Mutating a minibinder against a bacterial sulfhydrylase

The site on bacterial O-acetylhomoserine sulfhydrylase / O-succinylhomoserine sulfhydrylase poses a problem of mixed chemistry. Its helices and loops set proline, isoleucine and tyrosine side chains among several arginines. A binder has to cover nonpolar surface while accommodating the positive charges beside it, which are costly to bury without a partner.

Target sequence: MAMTEDDLIRDVLSRVRTIAVVGFSANPARPSHGVARYLQSRGYQVIPVNPGLAGQTWLGGKVHASLAEIGGEVDMVDVFRRSEAVAGVTDEALALSPLPFAIWTQLGVRDDVAAETARARGVRVIQNRCPAIEIPRLGIARVA

The starting design is a minibinder of 64 residues: DEERLRYLKEAMRPIMERMRRGEYEGSIREFNEFVMPHLLFAFRESLGDPDLTVEDFLRFVRER

Folding the sequences together gives this model.
Amino acid sequence: MAMTEDDLIRDVLSRVRTIAVVGFSANPARPSHGVARYLQSRGYQVIPVNPGLAGQTWLGGKVHASLAEIGGEVDMVDVFRRSEAVAGVTDEALALSPLPFAIWTQLGVRDDVAAETARARGVRVIQNRCPAIEIPRLGIARVA
Amino acid sequence: DEERLRYLKEAMRPIMERMRRGEYEGSIREFNEFVMPHLLFAFRESLGDPDLTVEDFLRFVRER
Repeated sequence: MAMTEDDLIRDVLSRVRTIAVVGFSANPARPSHGVARYLQSRGYQVIPVNPGLAGQTWLGGKVHASLAEIGGEVDMVDVFRRSEAVAGVTDEALALSPLPFAIWTQLGVRDDVAAETARARGVRVIQNRCPAIEIPRLGIARVA
Repeated sequence: DEERLRYLKEAMRPIMERMRRGEYEGSIREFNEFVMPHLLFAFRESLGDPDLTVEDFLRFVRER
């Protein structure tokens, strides 16, 4: 019996703690900045990833150039990249040990082939959604 | 991009209902600062009009 999408989203947002935001922007007008801050305000540990900002301090931590450089466990990879980049980010996420619990692509971002590849490895995939919309929509409690 | 527009409308309605009932988990300030901008961004992108306002979006959400 497959979960509904709402059930999947609830499961993911209730269980993940550490979220890597791929495509984090220092520009507060960008969704990747505001969503990262929102997730932080809801109790998640947010790790910004952007090679162009690597080494800078944002969200209380250093920005990493890649997922591999984080050096700790990542429960969810939240992708703010155009759809053409999703396959590459998915490959990076699937190279992590342990595997992330979930990969999440933002509104307007979708790669069904990459999603099926991740799912075949047991990674949950949510596409074309925003956790800053889903948390209030589903009434997800603050994690911390 | 009717699908995305429908999603935005359908996502906003339960949020607004929780707010009206006093059951919203979080502050209204937090919503306006962190959540509304993403809804508006997606709304603008779906219609191809960067000048659309929060008031335009709320009007859209209230349409039947």

All structures here are predicted, and every verdict on binding is computed from them rather than measured. Each candidate is a mutation of the incumbent, the best design so far, and is compared with it.

Candidate 1. The L39->F variant looks, in the prediction, like a better binder than the incumbent. Position 39 lies in the binder's second helix, where leucine rests against target I133, and phenylalanine keeps the same partner. The larger side chain may cover that nonpolar residue more fully. The mutation is carried forward.

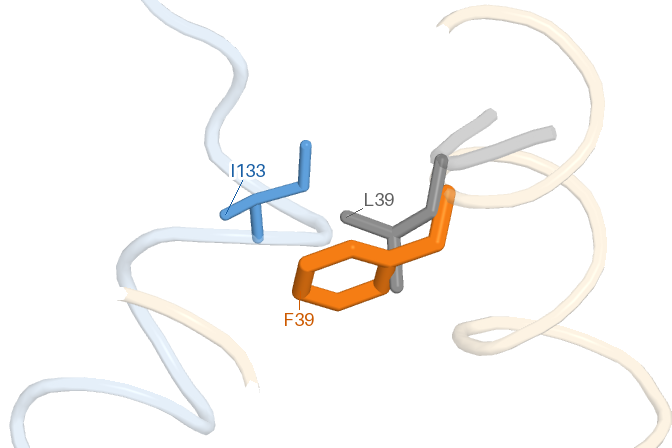
Binder L39->F beside target I133, with the old side chain in gray, the new one in orange and the target in blue. The close-ups each come from a single predicted structure, whose polar contacts are dashed; the text goes by what most predictions agree on, which may be fewer bonds.

Candidate 2. For F34->Y, predicted binding is essentially unchanged relative to the incumbent. In the second helix, binder F34 lies against target R37, Y38 and S41. Tyrosine keeps R37 and Y38 but leaves S41, and the salt bridge from binder E33 to target R37 disappears. The added hydroxyl brings no evident gain, so F34 stays.

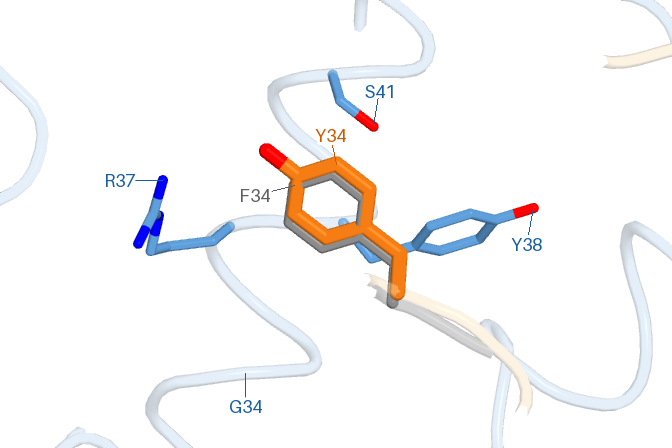
Binder F34->Y with target G34, R37, Y38 and S41.

Candidate 3. With Y7->V, the modelled association with the target seems to deteriorate sharply. Binder Y7, in the first helix, contacts target L107, R129, I133 and E134, and forms a hydrogen bond to E134. Valine only grazes L107 and R129, while binder F34 also loses target S41. A short, branched side chain probably cannot replace either the ring's reach or its hydroxyl. Y7 is retained.

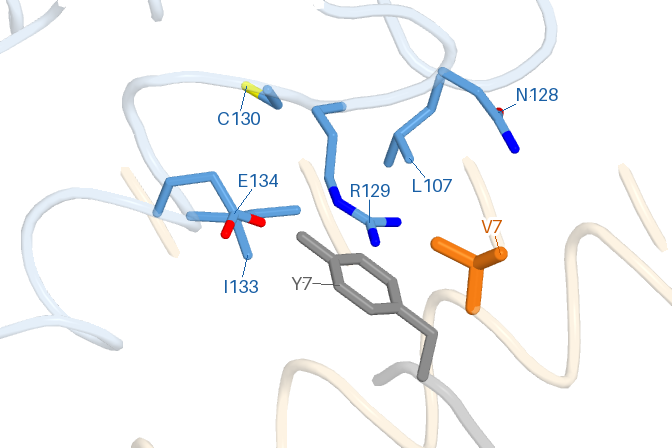
Binder Y7->V with target residues including L107, R129, I133 and E134.

Candidate 4. Applied to this binder, L47->R is predicted to be neutral for binding. Neither leucine nor arginine makes lasting contact with the target from this part of the second helix, which likely explains why a new charge matters so little. The incumbent stands.

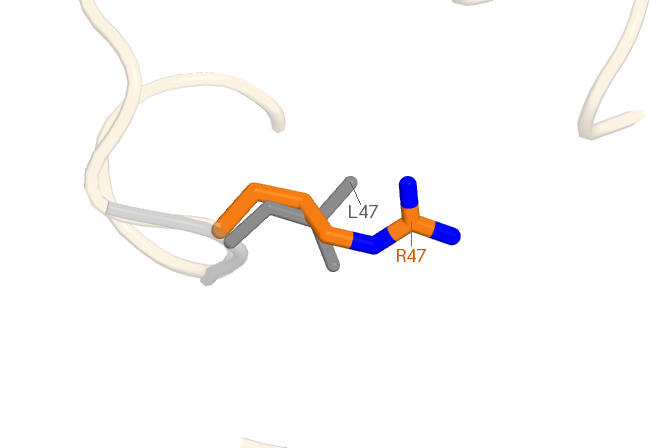
Binder L47->R, with no target residue near enough to be drawn.

Candidate 5. The F41->L variant is modelled as neither a better nor a worse binder than the incumbent. Both side chains reach from the second helix to target P31. An aliphatic group appears to serve against this proline about as well as an aromatic ring. The mutation is not adopted.

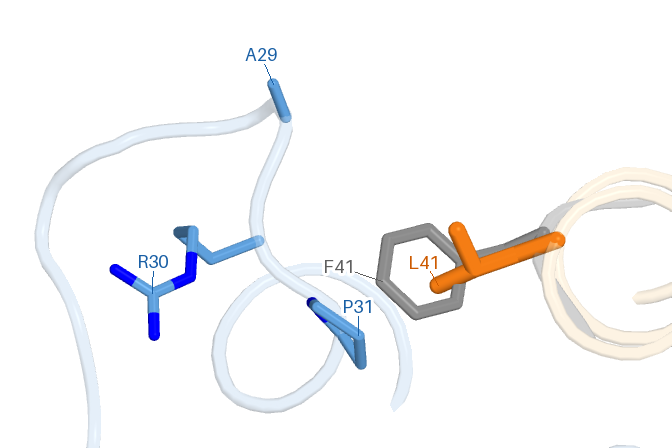
Binder F41->L with target A29, R30 and P31.

Candidate 6. For V35->W, predicted binding deteriorates greatly relative to the incumbent. Binder V35, in the second helix, sits against target Y38 and P136. With tryptophan there, the binder cannot be placed reliably on the target, so no new contacts can be described. A plausible reading is that the indole is too bulky for the space valine occupies. Valine stays.

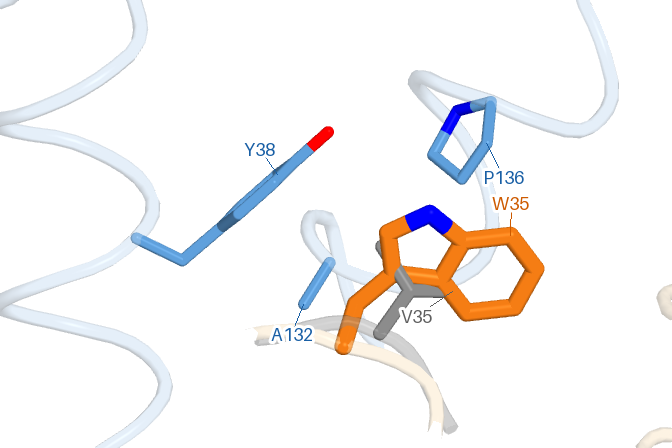
Binder V35->W with target Y38, A132 and P136.

Candidate 7. With F39->M, the computed association seems to hold. Methionine meets target I133 as phenylalanine does. Elsewhere, binder F31 gains target P136 and binder V35 gains target A132, while binder H38 loses A132 and binder E33 loses its salt bridge to target R37. These shifts may offset one another, or the long methionine may simply cover I133 as well as the ring. F39 remains.

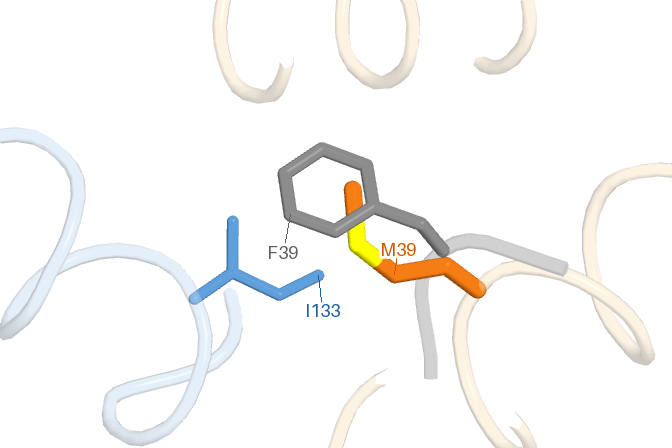
Binder F39->M beside target I133.

Candidate 8. Applied to the incumbent, L8->Y is predicted to be detrimental to binding. Binder L8, in the first helix, only brushes target I133, whereas tyrosine settles against both L107 and I133. Binder E30 gains a hydrogen bond to target S41, and binder H38 trades target G34 for C130 and I133. The interface looks fuller, so the contacts do not explain the decline. L8 is kept.

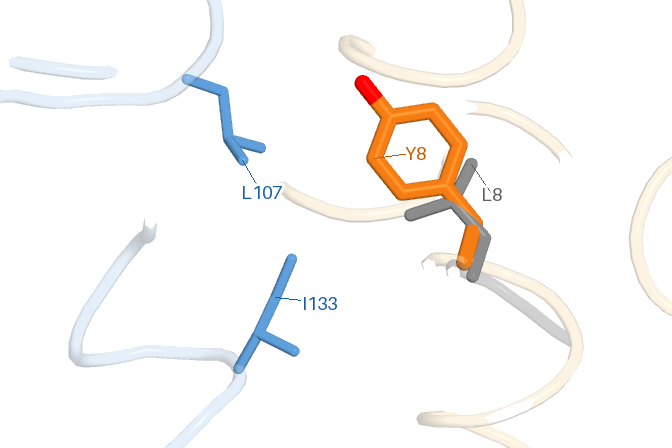
Binder L8->Y with target L107 and I133.

Candidate 9. The E30->W variant looks like a far worse binder than the incumbent in the prediction. From the second helix, binder E30 forms salt bridges with target R42 and R142. Tryptophan instead leans on target Y38 and S41, while binder F34 loses S41 and binder E33 loses its bridge to target R37. The penalty probably combines lost charge pairing with a large ring disturbing its neighbours. The mutation is dropped.

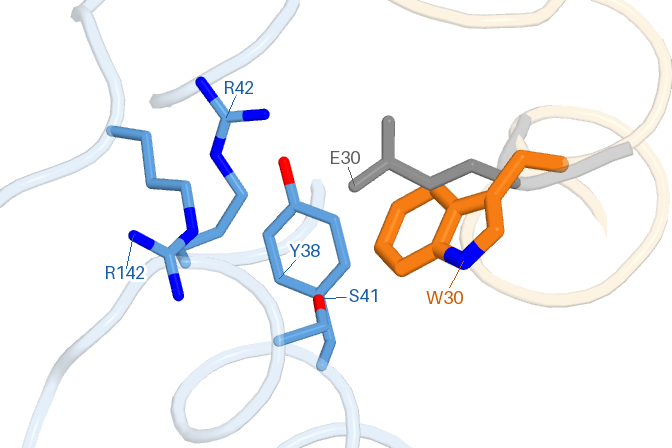
Binder E30->W with target Y38, S41, R42 and R142.

Candidate 10. For R18->W, computed binding deteriorates relative to the incumbent. Binder R18, in the first helix, makes hydrogen bonds to the backbone of target P136 and R137. Tryptophan replaces these with packing against target R137 and L138. Arginine is well suited to the exposed carbonyls near a helix end, and nonpolar contact apparently does not compensate for those bonds. R18 stays.

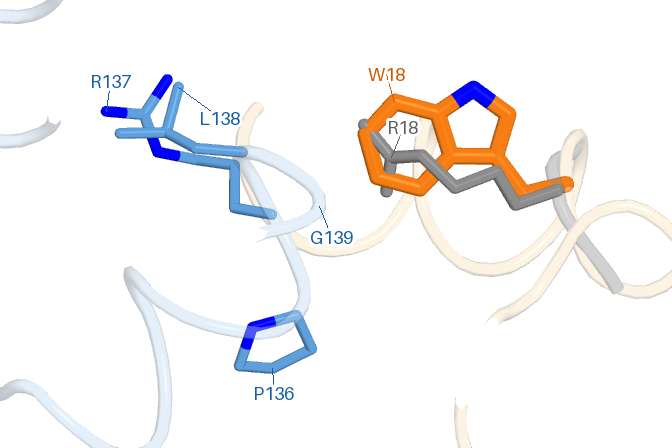
Binder R18->W with target P136, R137, L138 and G139.

Candidate 11. With F34->M, the predicted association seems to improve. Methionine touches the same target residues as phenylalanine: R37, Y38 and S41. The salt bridges from binder E30 to target R42 and from binder E33 to target R37 are lost, so the contacts alone do not account for the gain. A flexible side chain may follow this helical surface better than a rigid ring. M34 joins F39 in the incumbent.

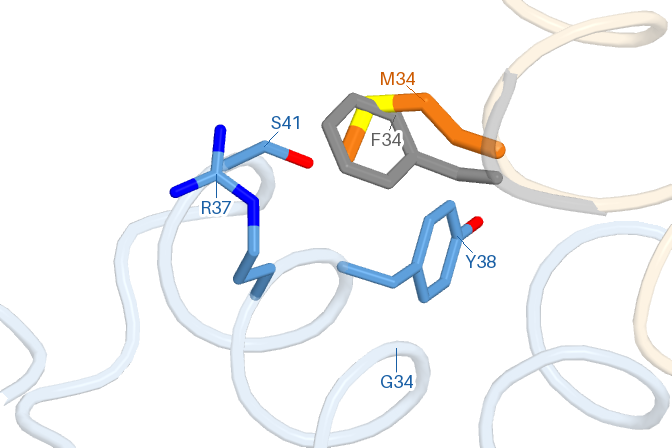
Binder F34->M with target G34, R37, Y38 and S41.

Candidate 12. In this binder, Y7->K is predicted to harm binding. Tyrosine's packing against target L107, R129, I133 and E134 goes, along with its hydrogen bond to E134, and lysine puts a positive charge near target R129. Binder H38 picks up target C130, but lost packing and charge repulsion likely outweigh that. As with valine, removing the ring is costly, and Y7 is kept.

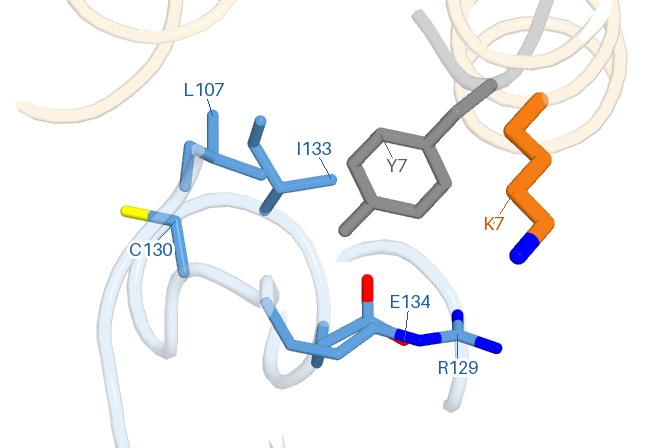
Binder Y7->K with target L107, R129, C130, I133 and E134.

Candidate 13. The V35->M variant is modelled as a much worse binder than the incumbent. Methionine keeps valine's contacts with target Y38 and P136 and extends to A132, which binder H38 no longer touches. Together with the tryptophan result, this suggests a tight space that suits compact valine and is crowded even by a flexible longer chain. The incumbent is unchanged.

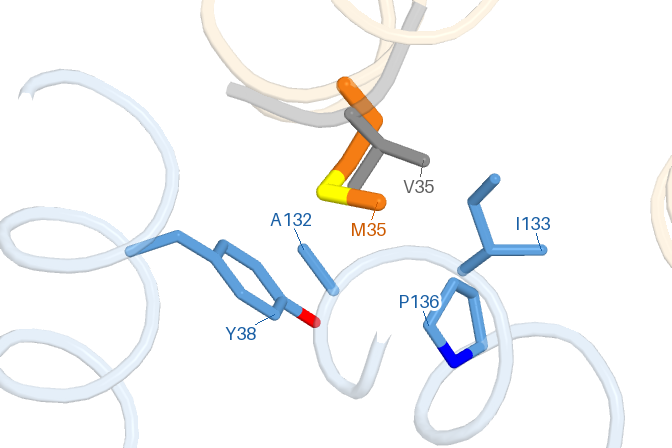
Binder V35->M with target Y38, A132, I133 and P136.

Candidate 14. For I15->M, expected binding weakens relative to the incumbent. Both residues lie against target P136 and R137 from the first helix, and binder E30 even regains its salt bridge to target R42. The contacts leave the loss unexplained, though the branched, less mobile isoleucine may fit more snugly. I15 is retained.

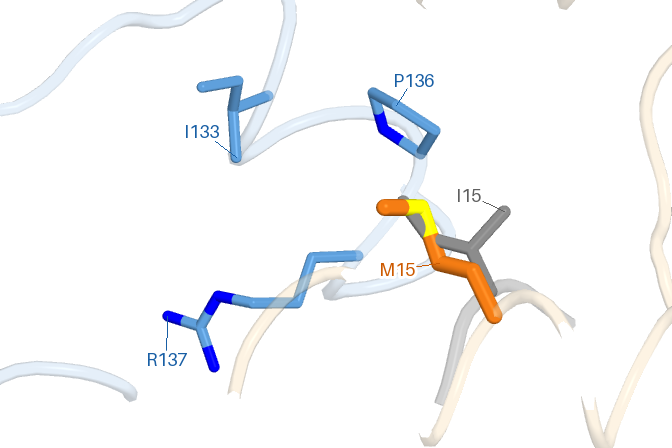
Binder I15->M with target I133, P136 and R137.

Candidate 15. With F39->L, the modelled association seems to deteriorate. This restores the starting residue, now alongside M34, and target I133 is the partner either way. The result agrees with candidate 1 and supports the inference that leucine covers I133 less well. F39 stays.

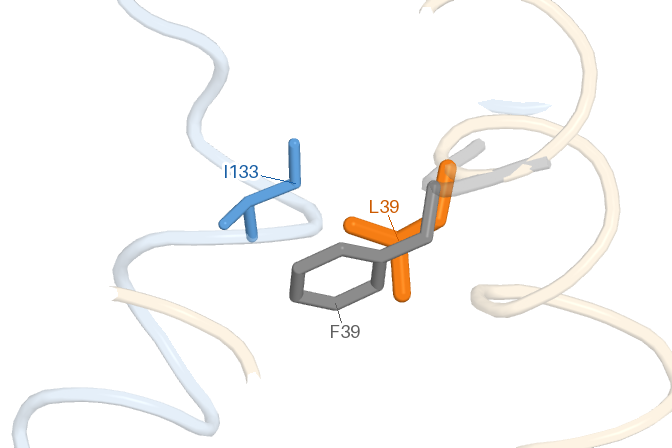
Binder F39->L beside target I133.

Candidate 16. Applied to this binder, E25->D is predicted to be neutral for binding. Binder E25, in the loop between the first and second helices, forms a salt bridge with target R42. Aspartate keeps it, adds a bridge to target R142 and bonds to R42 through its own backbone. These additions may count for little because water competes for such polar groups. E25 remains.

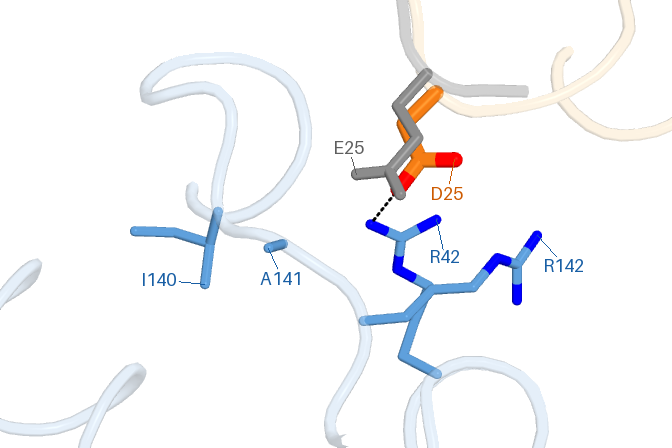
Binder E25->D with target R42, I140, A141 and R142.

Candidate 17. The H38->E variant looks, as computed, like a better binder than the incumbent. Binder H38, in the second helix, touches target G34, V35 and A132, and glutamate keeps only V35 and A132. Elsewhere, binder E25 gains contact with target A141, and binder E30 recovers its salt bridge to target R42. E38 makes no salt bridge itself, so the benefit may come from those adjustments or from added negative charge near an arginine-rich surface. The mutation is carried forward.

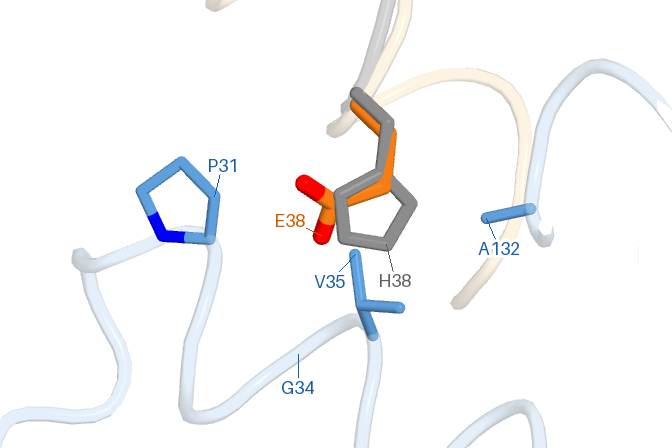
Binder H38->E with target P31, G34, V35 and A132.

Candidate 18. For E25->A, predicted binding stays about level with the incumbent. Binder E25 now has a salt bridge and a backbone hydrogen bond to target R42, touches target A141 and bonds to the backbone of target R142. Alanine has no persistent contact, while binder E30 gains target Y38. The loop contacts appear dispensable, or that new contact offsets their loss. The incumbent keeps E25.

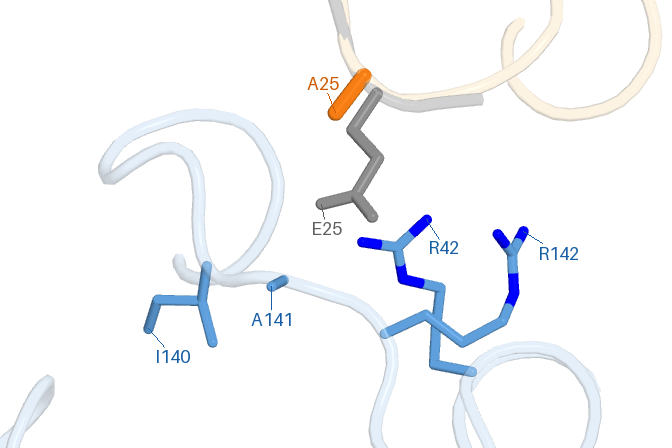
Binder E25->A with target R42, I140, A141 and R142.

Candidate 19. With R4->H, the predicted association seems to hold. Early in the first helix, binder R4 only skims target L107 and G108, whereas histidine forms a hydrogen bond to target N128. This position probably lies too near the edge of the interface for the exchange to matter. R4 stays.

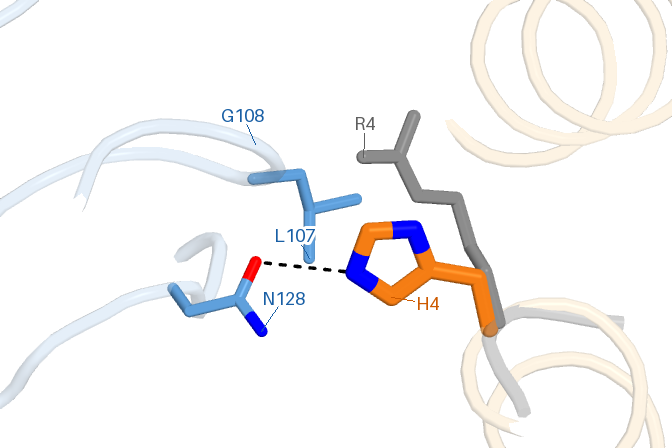
Binder R4->H with target L107, G108 and N128.

The best design overall is candidate 17, which carries L39->F + F34->M + H38->E. It is predicted to bind far better than the starting design, and its interface is modelled with confidence.

Final sequence: DEERLRYLKEAMRPIMERMRRGEYEGSIREFNEMVMPEFLFAFRESLGDPDLTVEDFLRFVRER

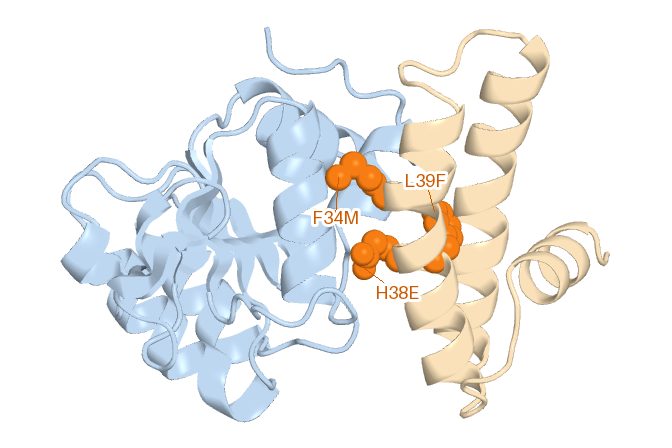
The final complex, with the target in pale blue, the binder in pale orange and the side chains that differ from the start as orange spheres.

On the binder's first helix, the predictions favor tyrosine at position 7, lying across target L107, R129 and I133 and bonding to E134. They also favor isoleucine at 15 against target P136 and R137, and arginine at 18 to donate hydrogen bonds to the backbone of those residues.

On the second helix, they favor glutamate at 30 near target R42, flexible methionine at 34 over target R37, Y38 and S41, and compact valine at 35 against target Y38 and P136. Glutamate is preferred to histidine at 38. At 39, phenylalanine is preferred to leucine against target I133, with methionine a comparable option. Binder positions 4, 25, 41 and 47 tolerate the substitutions tried.

The predictions argue most strongly against enlarging binder V35, shrinking Y7 to valine or replacing E30 with tryptophan. They also disfavor lysine at 7 beside target R129, tyrosine at 8, methionine at 15 and tryptophan at 18. Extra contacts alone are a poor guide here: predicted binding appears to depend on side chains that fit the nonpolar patches and on charges that suit the surrounding arginines.